# Fitting a nanobody to a clan AA aspartic protease

How can one protein cover a surface where charged side chains lie among greasy ones? Covering nonpolar groups is favorable, but a charge cut off from water needs new partners. A site on a clan AA aspartic protease from Campylobacterales poses this problem for a nanobody.

Target sequence: MSSPKTIIGRVELVDLPEFGLTSLEAKVDTGADSSSLHCTNIQIHPDGTVSFFVLDSKHKNYLGLECRLPLYAKKVVKSSNGVAKERAFIRTTIRVGGQNHPIILSLTNRAKMSKPMLLGKRFLAGRFLVDVSLAHTLIKKEKK

Starting nanobody: EVQLVESGGGLVQAGGSLRLSCVASGITIDNKPMAWYRQPPGNERDWVATITDRGTAYADSVKGRFTVSRDNAKNTLYLQMNSLEPEDTATYYCWDFSNPIWGQGTLVTVSS

Predicted starting complex, target first:
Amino acid sequence: MSSPKTIIGRVELVDLPEFGLTSLEAKVDTGADSSSLHCTNIQIHPDGTVSFFVLDSKHKNYLGLECRLPLYAKKVVKSSNGVAKERAFIRTTIRVGGQNHPIILSLTNRAKMSKPMLLGKRFLAGRFLVDVSLAHTLIKKEKK
Amino acid sequence: EVQLVESGGGLVQAGGSLRLSCVASGITIDNKPMAWYRQPPGNERDWVATITDRGTAYADSVKGRFTVSRDNAKNTLYLQMNSLEPEDTATYYCWDFSNPIWGQGTLVTVSS
Repeated sequence: MSSPKTIIGRVELVDLPEFGLTSLEAKVDTGADSSSLHCTNIQIHPDGTVSFFVLDSKHKNYLGLECRLPLYAKKVVKSSNGVAKERAFIRTTIRVGGQNHPIILSLTNRAKMSKPMLLGKRFLAGRFLVDVSLAHTLIKKEKK
Repeated sequence: EVQLVESGGGLVQAGGSLRLSCVASGITIDNKPMAWYRQPPGNERDWVATITDRGTAYADSVKGRFTVSRDNAKNTLYLQMNSLEPEDTATYYCWDFSNPIWGQGTLVTVSS
């Protein structure tokens, strides 16, 4: 039997420490395969990198700095109307409940979404049990 | 033109210390997020540490042993590495998220 999994609510505060970002709202979405991060000005470059701004100026955590990282993957995904769109993925670190985890994030403009991040099944599997009655259950577990 | 030049690497015994430097030109590092990454032989680059105006963050494998800092007057980023382990053997790179150009790096070899 596997180790006990941490209980996670439907919404949590997480950090992206490689970017120096703290207290980002993340929706826990067991209906999504991949995790995603709201980014703007997303550009995939021929040298195997992707540039973007994390979030936008409407978010309290917005640093206003352009980032450029190695591209983990590029996928062409058709929308429901048949339009193909490229989606960039990066590998980075997420901090949840005081613990760092590796994560693969799809970069997409989600300005109209209620939360800037989604945590999907690929990240949750083997690590968390989701209790939809809970929210923000992992706030500030680690002392600074 | 933006350049990041790493130095301070070398051969060191396990338990030893090294201080790496990264001198920046063509940019100022004063108000920018800067990071250290490392690439162990035959492996992908790994994040080590980040410094911003708001603080620092570290990979779990180096927390408590490594300290990132900067001297804005010298436009230089530092990585103080204490209690070095053979697993810390890698080429170390500094990183400017806004200008993602890798330098040559500086090799750290930790012998047991």

Numbering runs sequentially along each chain, not by an antibody convention. All structures and outcomes here come from computation rather than experiment.

At the start, the binder's Y37, W47 and T50 gather around the target's P17 and E18. Its CDR1 loop reaches target L65, and its CDR3 runs alongside target E66 to L69. Each round modifies the best design so far and is compared with it.

## CDR2 and the helix around target E18

Is T to K at position 50 predicted to give a stronger binder, a weaker one or no change? A much weaker one. The binder's T50 rests against target E18 and hydrogen-bonds to its backbone, whereas the lysine variant yields no reliable model of the complex. A positive charge near glutamate sounds attractive, but the long chain probably cannot fit where threonine does.

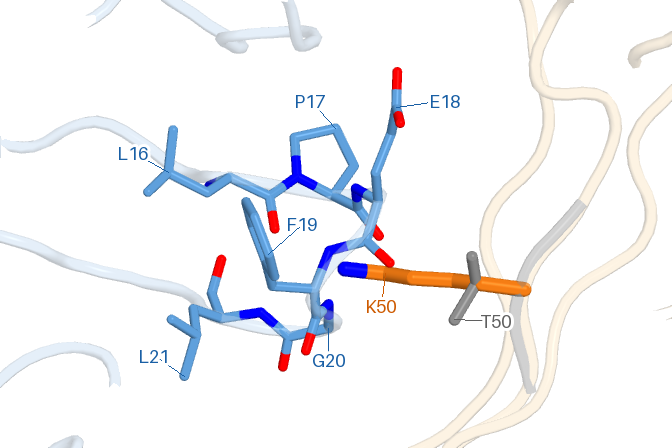
T to K at position 50, overlaid on the earlier pose near target E18 and F19, with the old side chain gray, the new one orange and target residues blue. Dashes in these pictures mark polar contacts in a single prediction; the discussion ignores those that don't recur across predictions.

Which way does R to G at position 54 move predicted binding? Hardly at all, so the starting design stays. This CDR2 arginine only grazes target L63, and glycine makes no steady contact. Elsewhere, binder W47 gains contact with target T93, while CDR3 loses hydrogen bonds to target E66 and R68. Such changes may offset each other.

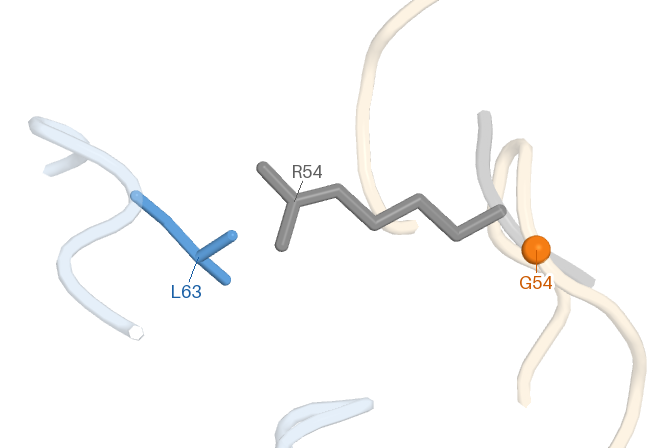
R to G at position 54, beside target L63.

Do T to S at position 50 and F to S at position 97 improve the modelled fit? No, predicted binding falls sharply. In CDR3, the binder's F97 lies against target E18 and L69, and its backbone pairs with that of R68. With both serines, no dependable pose emerges. Each replacement removes nonpolar surface near E18, but their effects cannot be separated.

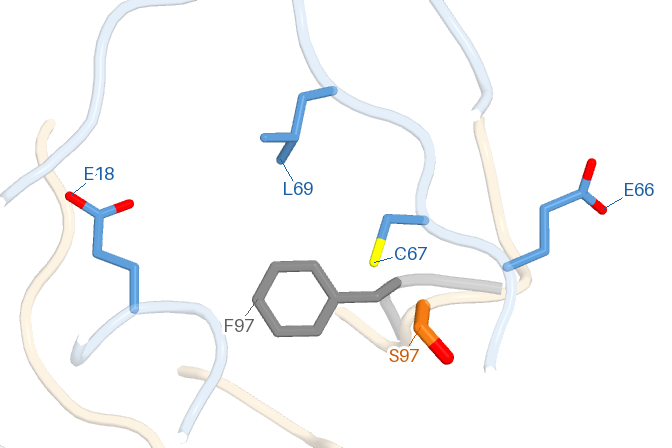
F to S at position 97, overlaid on the earlier pose near target E18, C67 and L69.

What is the verdict on A to Q at position 57: help, hindrance or neither? A large predicted help, and this becomes the best design so far. Glutamine keeps alanine's contact with target P17 and adds a hydrogen bond to target R95, which its longer reach and amide oxygen plausibly allow. The binder's K63 also no longer sits close to that arginine, which may ease repulsion between like charges.

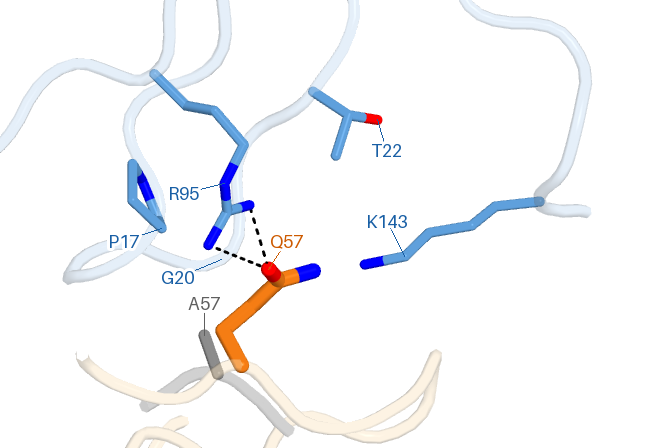
A to Q at position 57, with target P17, T22 and R95.

## CDR3, CDR1 and the stretch from target L63 to L69

How does P to Q at position 100 look for binding? Very poor, in the prediction. The binder's proline sits against target R68, and the glutamine variant cannot be placed with confidence. A long, flexible amide may suit this spot badly, though there is no trustworthy structure to show why.

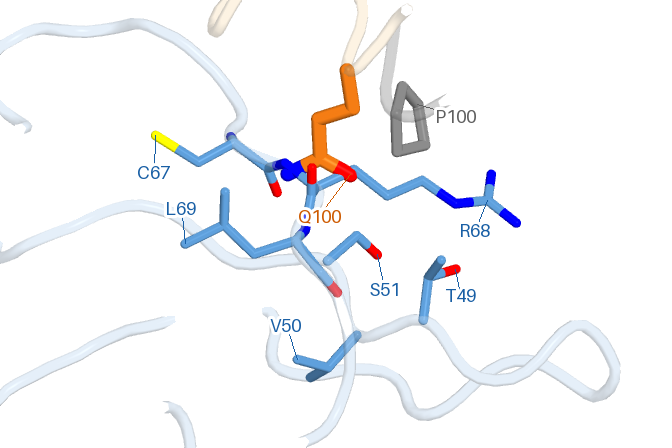
P to Q at position 100, overlaid on the earlier pose near target T49 and R68.

Do P to V at position 33 and T to Q at position 50 make a stronger binder, a weaker one or no difference? The prediction is a far weaker one. The binder's P33 touches target L65 and its T50 holds the backbone of E18, but the variant has no convincing pose. The longer chain at 50 is a suspect, given the lysine result, and valine cannot be judged separately.

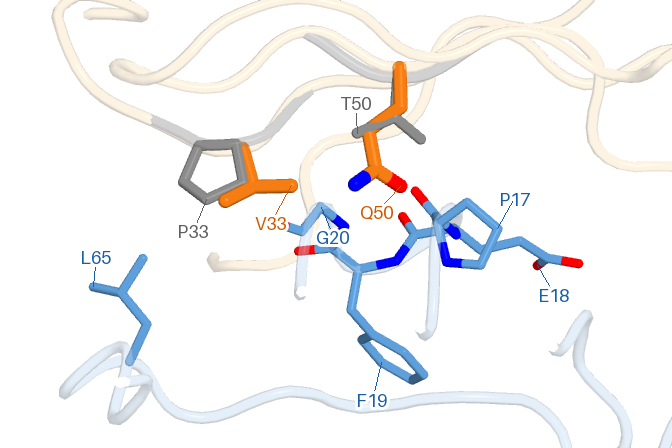
P to V at position 33 and T to Q at position 50, overlaid on the earlier pose near target E18, F19 and L65.

In which direction do F to V at position 97 and P to G at position 100 shift predicted binding? Downward. In the best design so far, binder F97 leans on target F19 and binder P100 on target R68. The smaller residues merely brush these partners. Lost packing is a likely cause, though either replacement could be responsible.

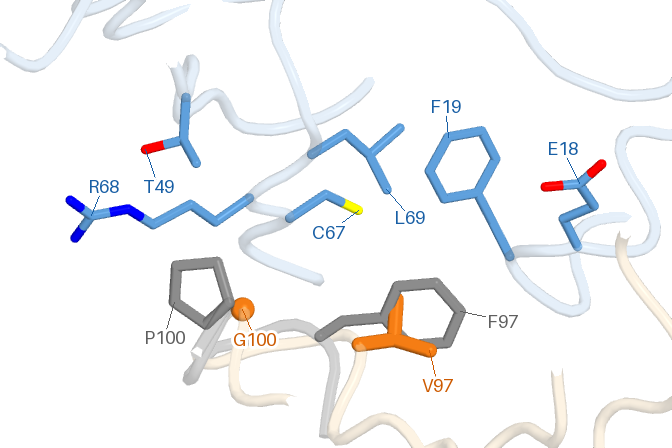
F to V at position 97 and P to G at position 100, with target F19, R68 and L69.

Do P to I at position 33 and P to S at position 100 improve complementarity? Yes, predicted binding improves greatly, and both join Q57 in the best design so far. Where proline reaches only target L65, isoleucine also meets F19 and L63, a nonpolar cluster suited to its branched hydrocarbon. Serine keeps the contact with target R68.

Elsewhere, binder R54 now lies against target L63 and hydrogen-bonds to the backbone of Y62, while the backbone of binder Y58 bonds to target R95. Isoleucine offers the most visible explanation, but the gain belongs to the pair.

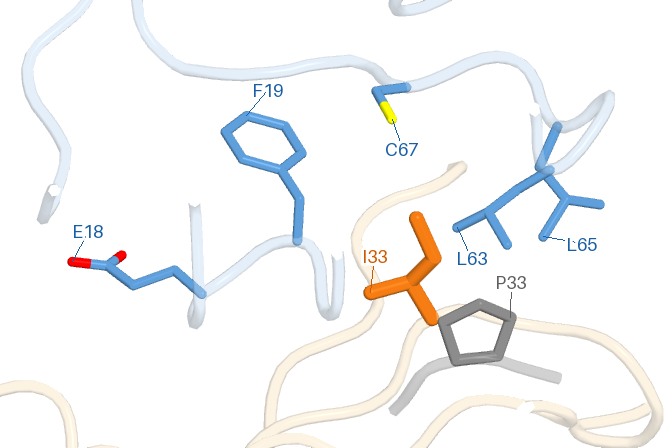
P to I at position 33, with target F19, L63 and L65.

Is N to V at position 31 a help, a hindrance or neither? A predicted hindrance, so asparagine stays. Both residues sit at the fringe of CDR1, scarcely reaching target L65. The contacts do not explain the loss.

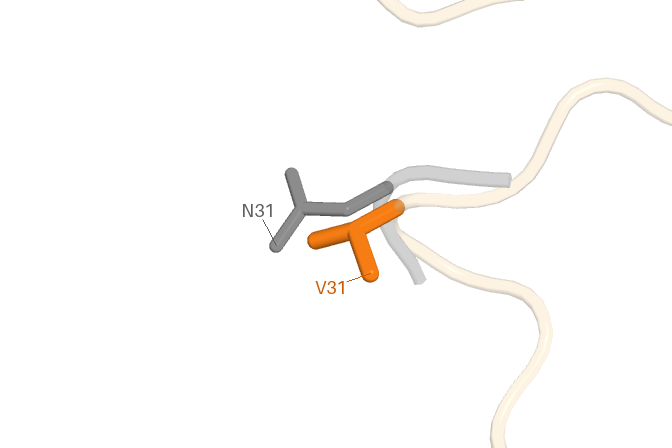
N to V at position 31, with no target residue close enough to be drawn.

## CDR2 and the neighboring loops

How does A to T at position 59 look? Unremarkable: predicted binding is about the same, and alanine is kept. Both make only glancing contact with the target's N100, so the added hydroxyl apparently finds little to do.

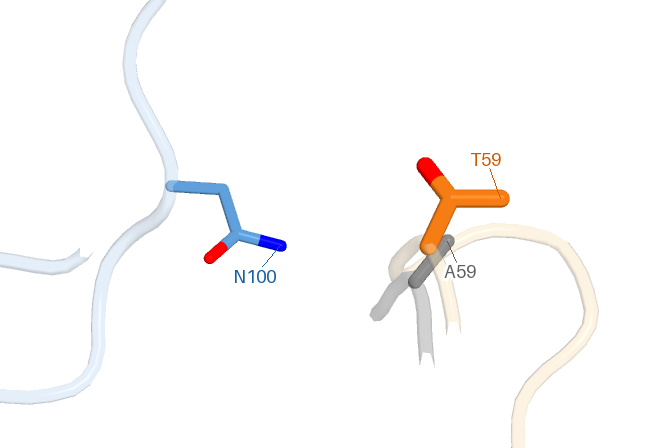
A to T at position 59, beside target N100.

Where does T to Y at position 50 belong: stronger, weaker or unchanged? Far weaker, by prediction. No credible pose remains to replace threonine's hold on target E18. Tyrosine also has a hydroxyl, but carries it at the end of a large ring that probably has no room here.

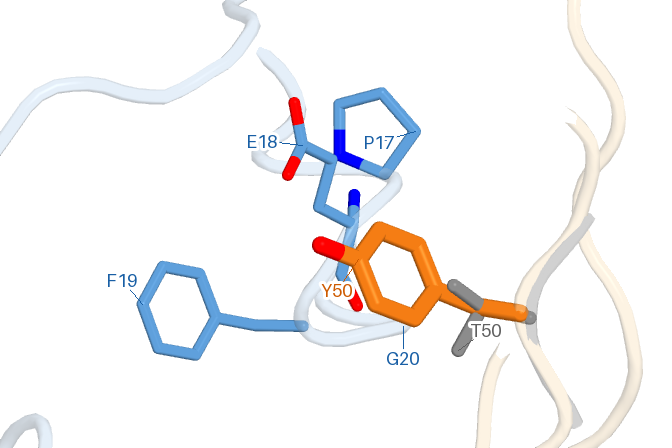
T to Y at position 50, overlaid on the earlier pose near target P17, E18 and F19.

Which way do I to W at position 33 and F to H at position 97 take predicted binding? Steeply downward. Tryptophan keeps target F19 and L63, trades L65 for C67 and hydrogen-bonds to the backbone of E18. Histidine preserves the backbone pairing with target R68 but loses phenylalanine's packing against E18, F19 and L69. The new bond seems not to compensate, although neither replacement is tested alone.

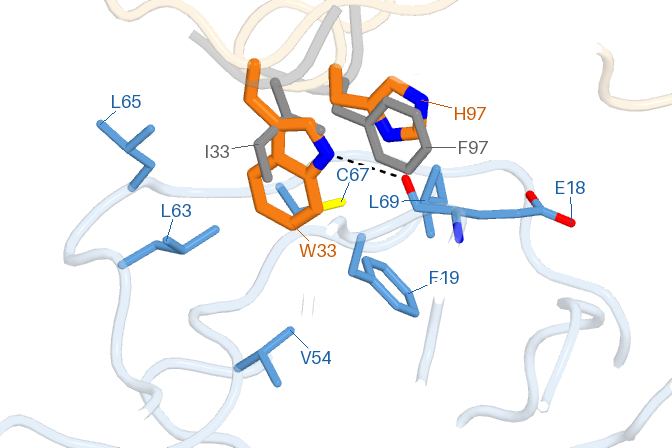
I to W at position 33 and F to H at position 97, with target E18, F19, L63 and L69.

Do T to K at position 52 and Q to N at position 57 give a better fit? No, predicted binding is much worse. The binder's T52 only skims target F19, G20 and L63, whereas lysine presses against G20. Asparagine retains glutamine's contacts with target P17 and R95. However, binder R54 loses its hold on target Y62 and L63, and binder Y37 its packing on E18. The pair may shift the binder enough to loosen these neighbors.

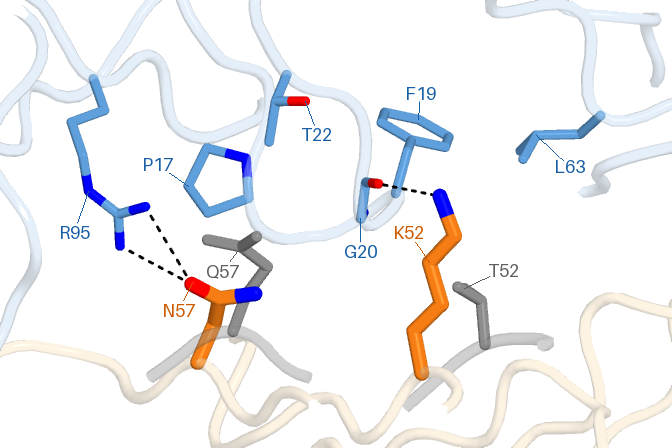
T to K at position 52 and Q to N at position 57, with target P17, G20 and R95.

Do T to I at position 52 and S to F at position 98 help, hinder or do neither? They are predicted to hinder severely. The original residues make only light contact, T52 near target F19 and S98 near target E66 and R68, yet the variant has no reliable pose. Added bulk at either position may crowd the interface.

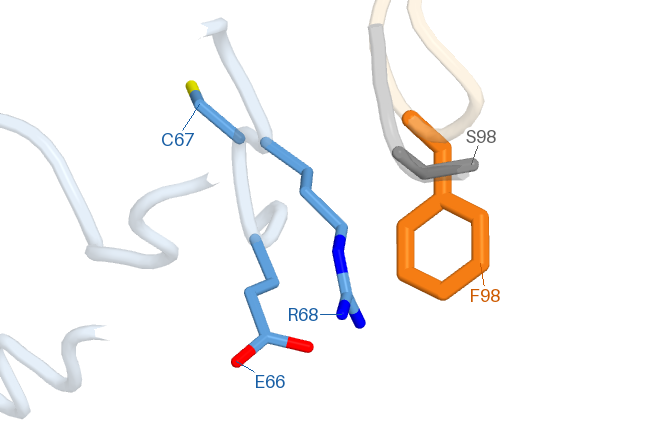
S to F at position 98, with target E66, C67 and R68.

How does S to I at position 100 look? Much the same in predicted binding, so serine stays. Isoleucine exchanges serine's contact with target R68 for one with T49, apparently an even trade.

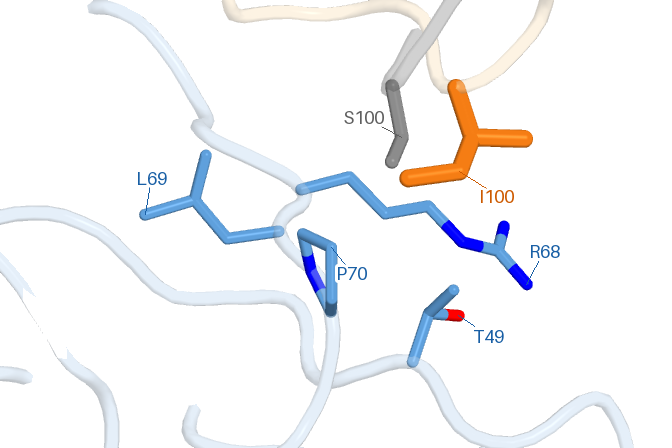
S to I at position 100, with target T49, R68 and P70.

## The interface as a whole

The best design overall carries A to Q at position 57, P to I at position 33 and P to S at position 100. It is predicted to bind far better than the starting nanobody, with a confidently modelled interface.

Final sequence: EVQLVESGGGLVQAGGSLRLSCVASGITIDNKIMAWYRQPPGNERDWVATITDRGTQYADSVKGRFTVSRDNAKNTLYLQMNSLEPEDTATYYCWDFSNSIWGQGTLVTVSS

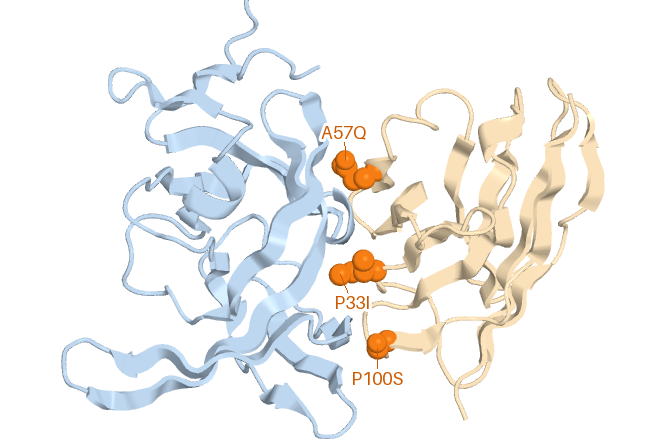
The final complex, with the target pale blue, the binder pale orange and side chains that differ from the start as orange spheres.

The predictions favor surrounding target E18 with the binder's Y37, W47, T50 and F97. Position 50 appears to need threonine's compact shape and hydroxyl: lysine and tyrosine each fare badly, as do pairs containing serine or glutamine there. The target's F19, L63, L65 and L69 suit nonpolar partners, with isoleucine at binder position 33 and phenylalanine at 97. Every pair that replaces this phenylalanine loses ground.

Around this center, the models favor polar partners. Binder Q57 bonds to target R95, binder R54 to the backbone of target K60 and Y62, and binder D60 to target N100, while binder E44 forms a salt bridge with target R91. Binder position 100 accepts serine or isoleucine, and 59 alanine or threonine.

The predictions argue against glutamine at binder position 100, valine at 31 and bulk at 50. Larger side chains at 52 and 98 also call for caution, though that evidence comes only from paired replacements.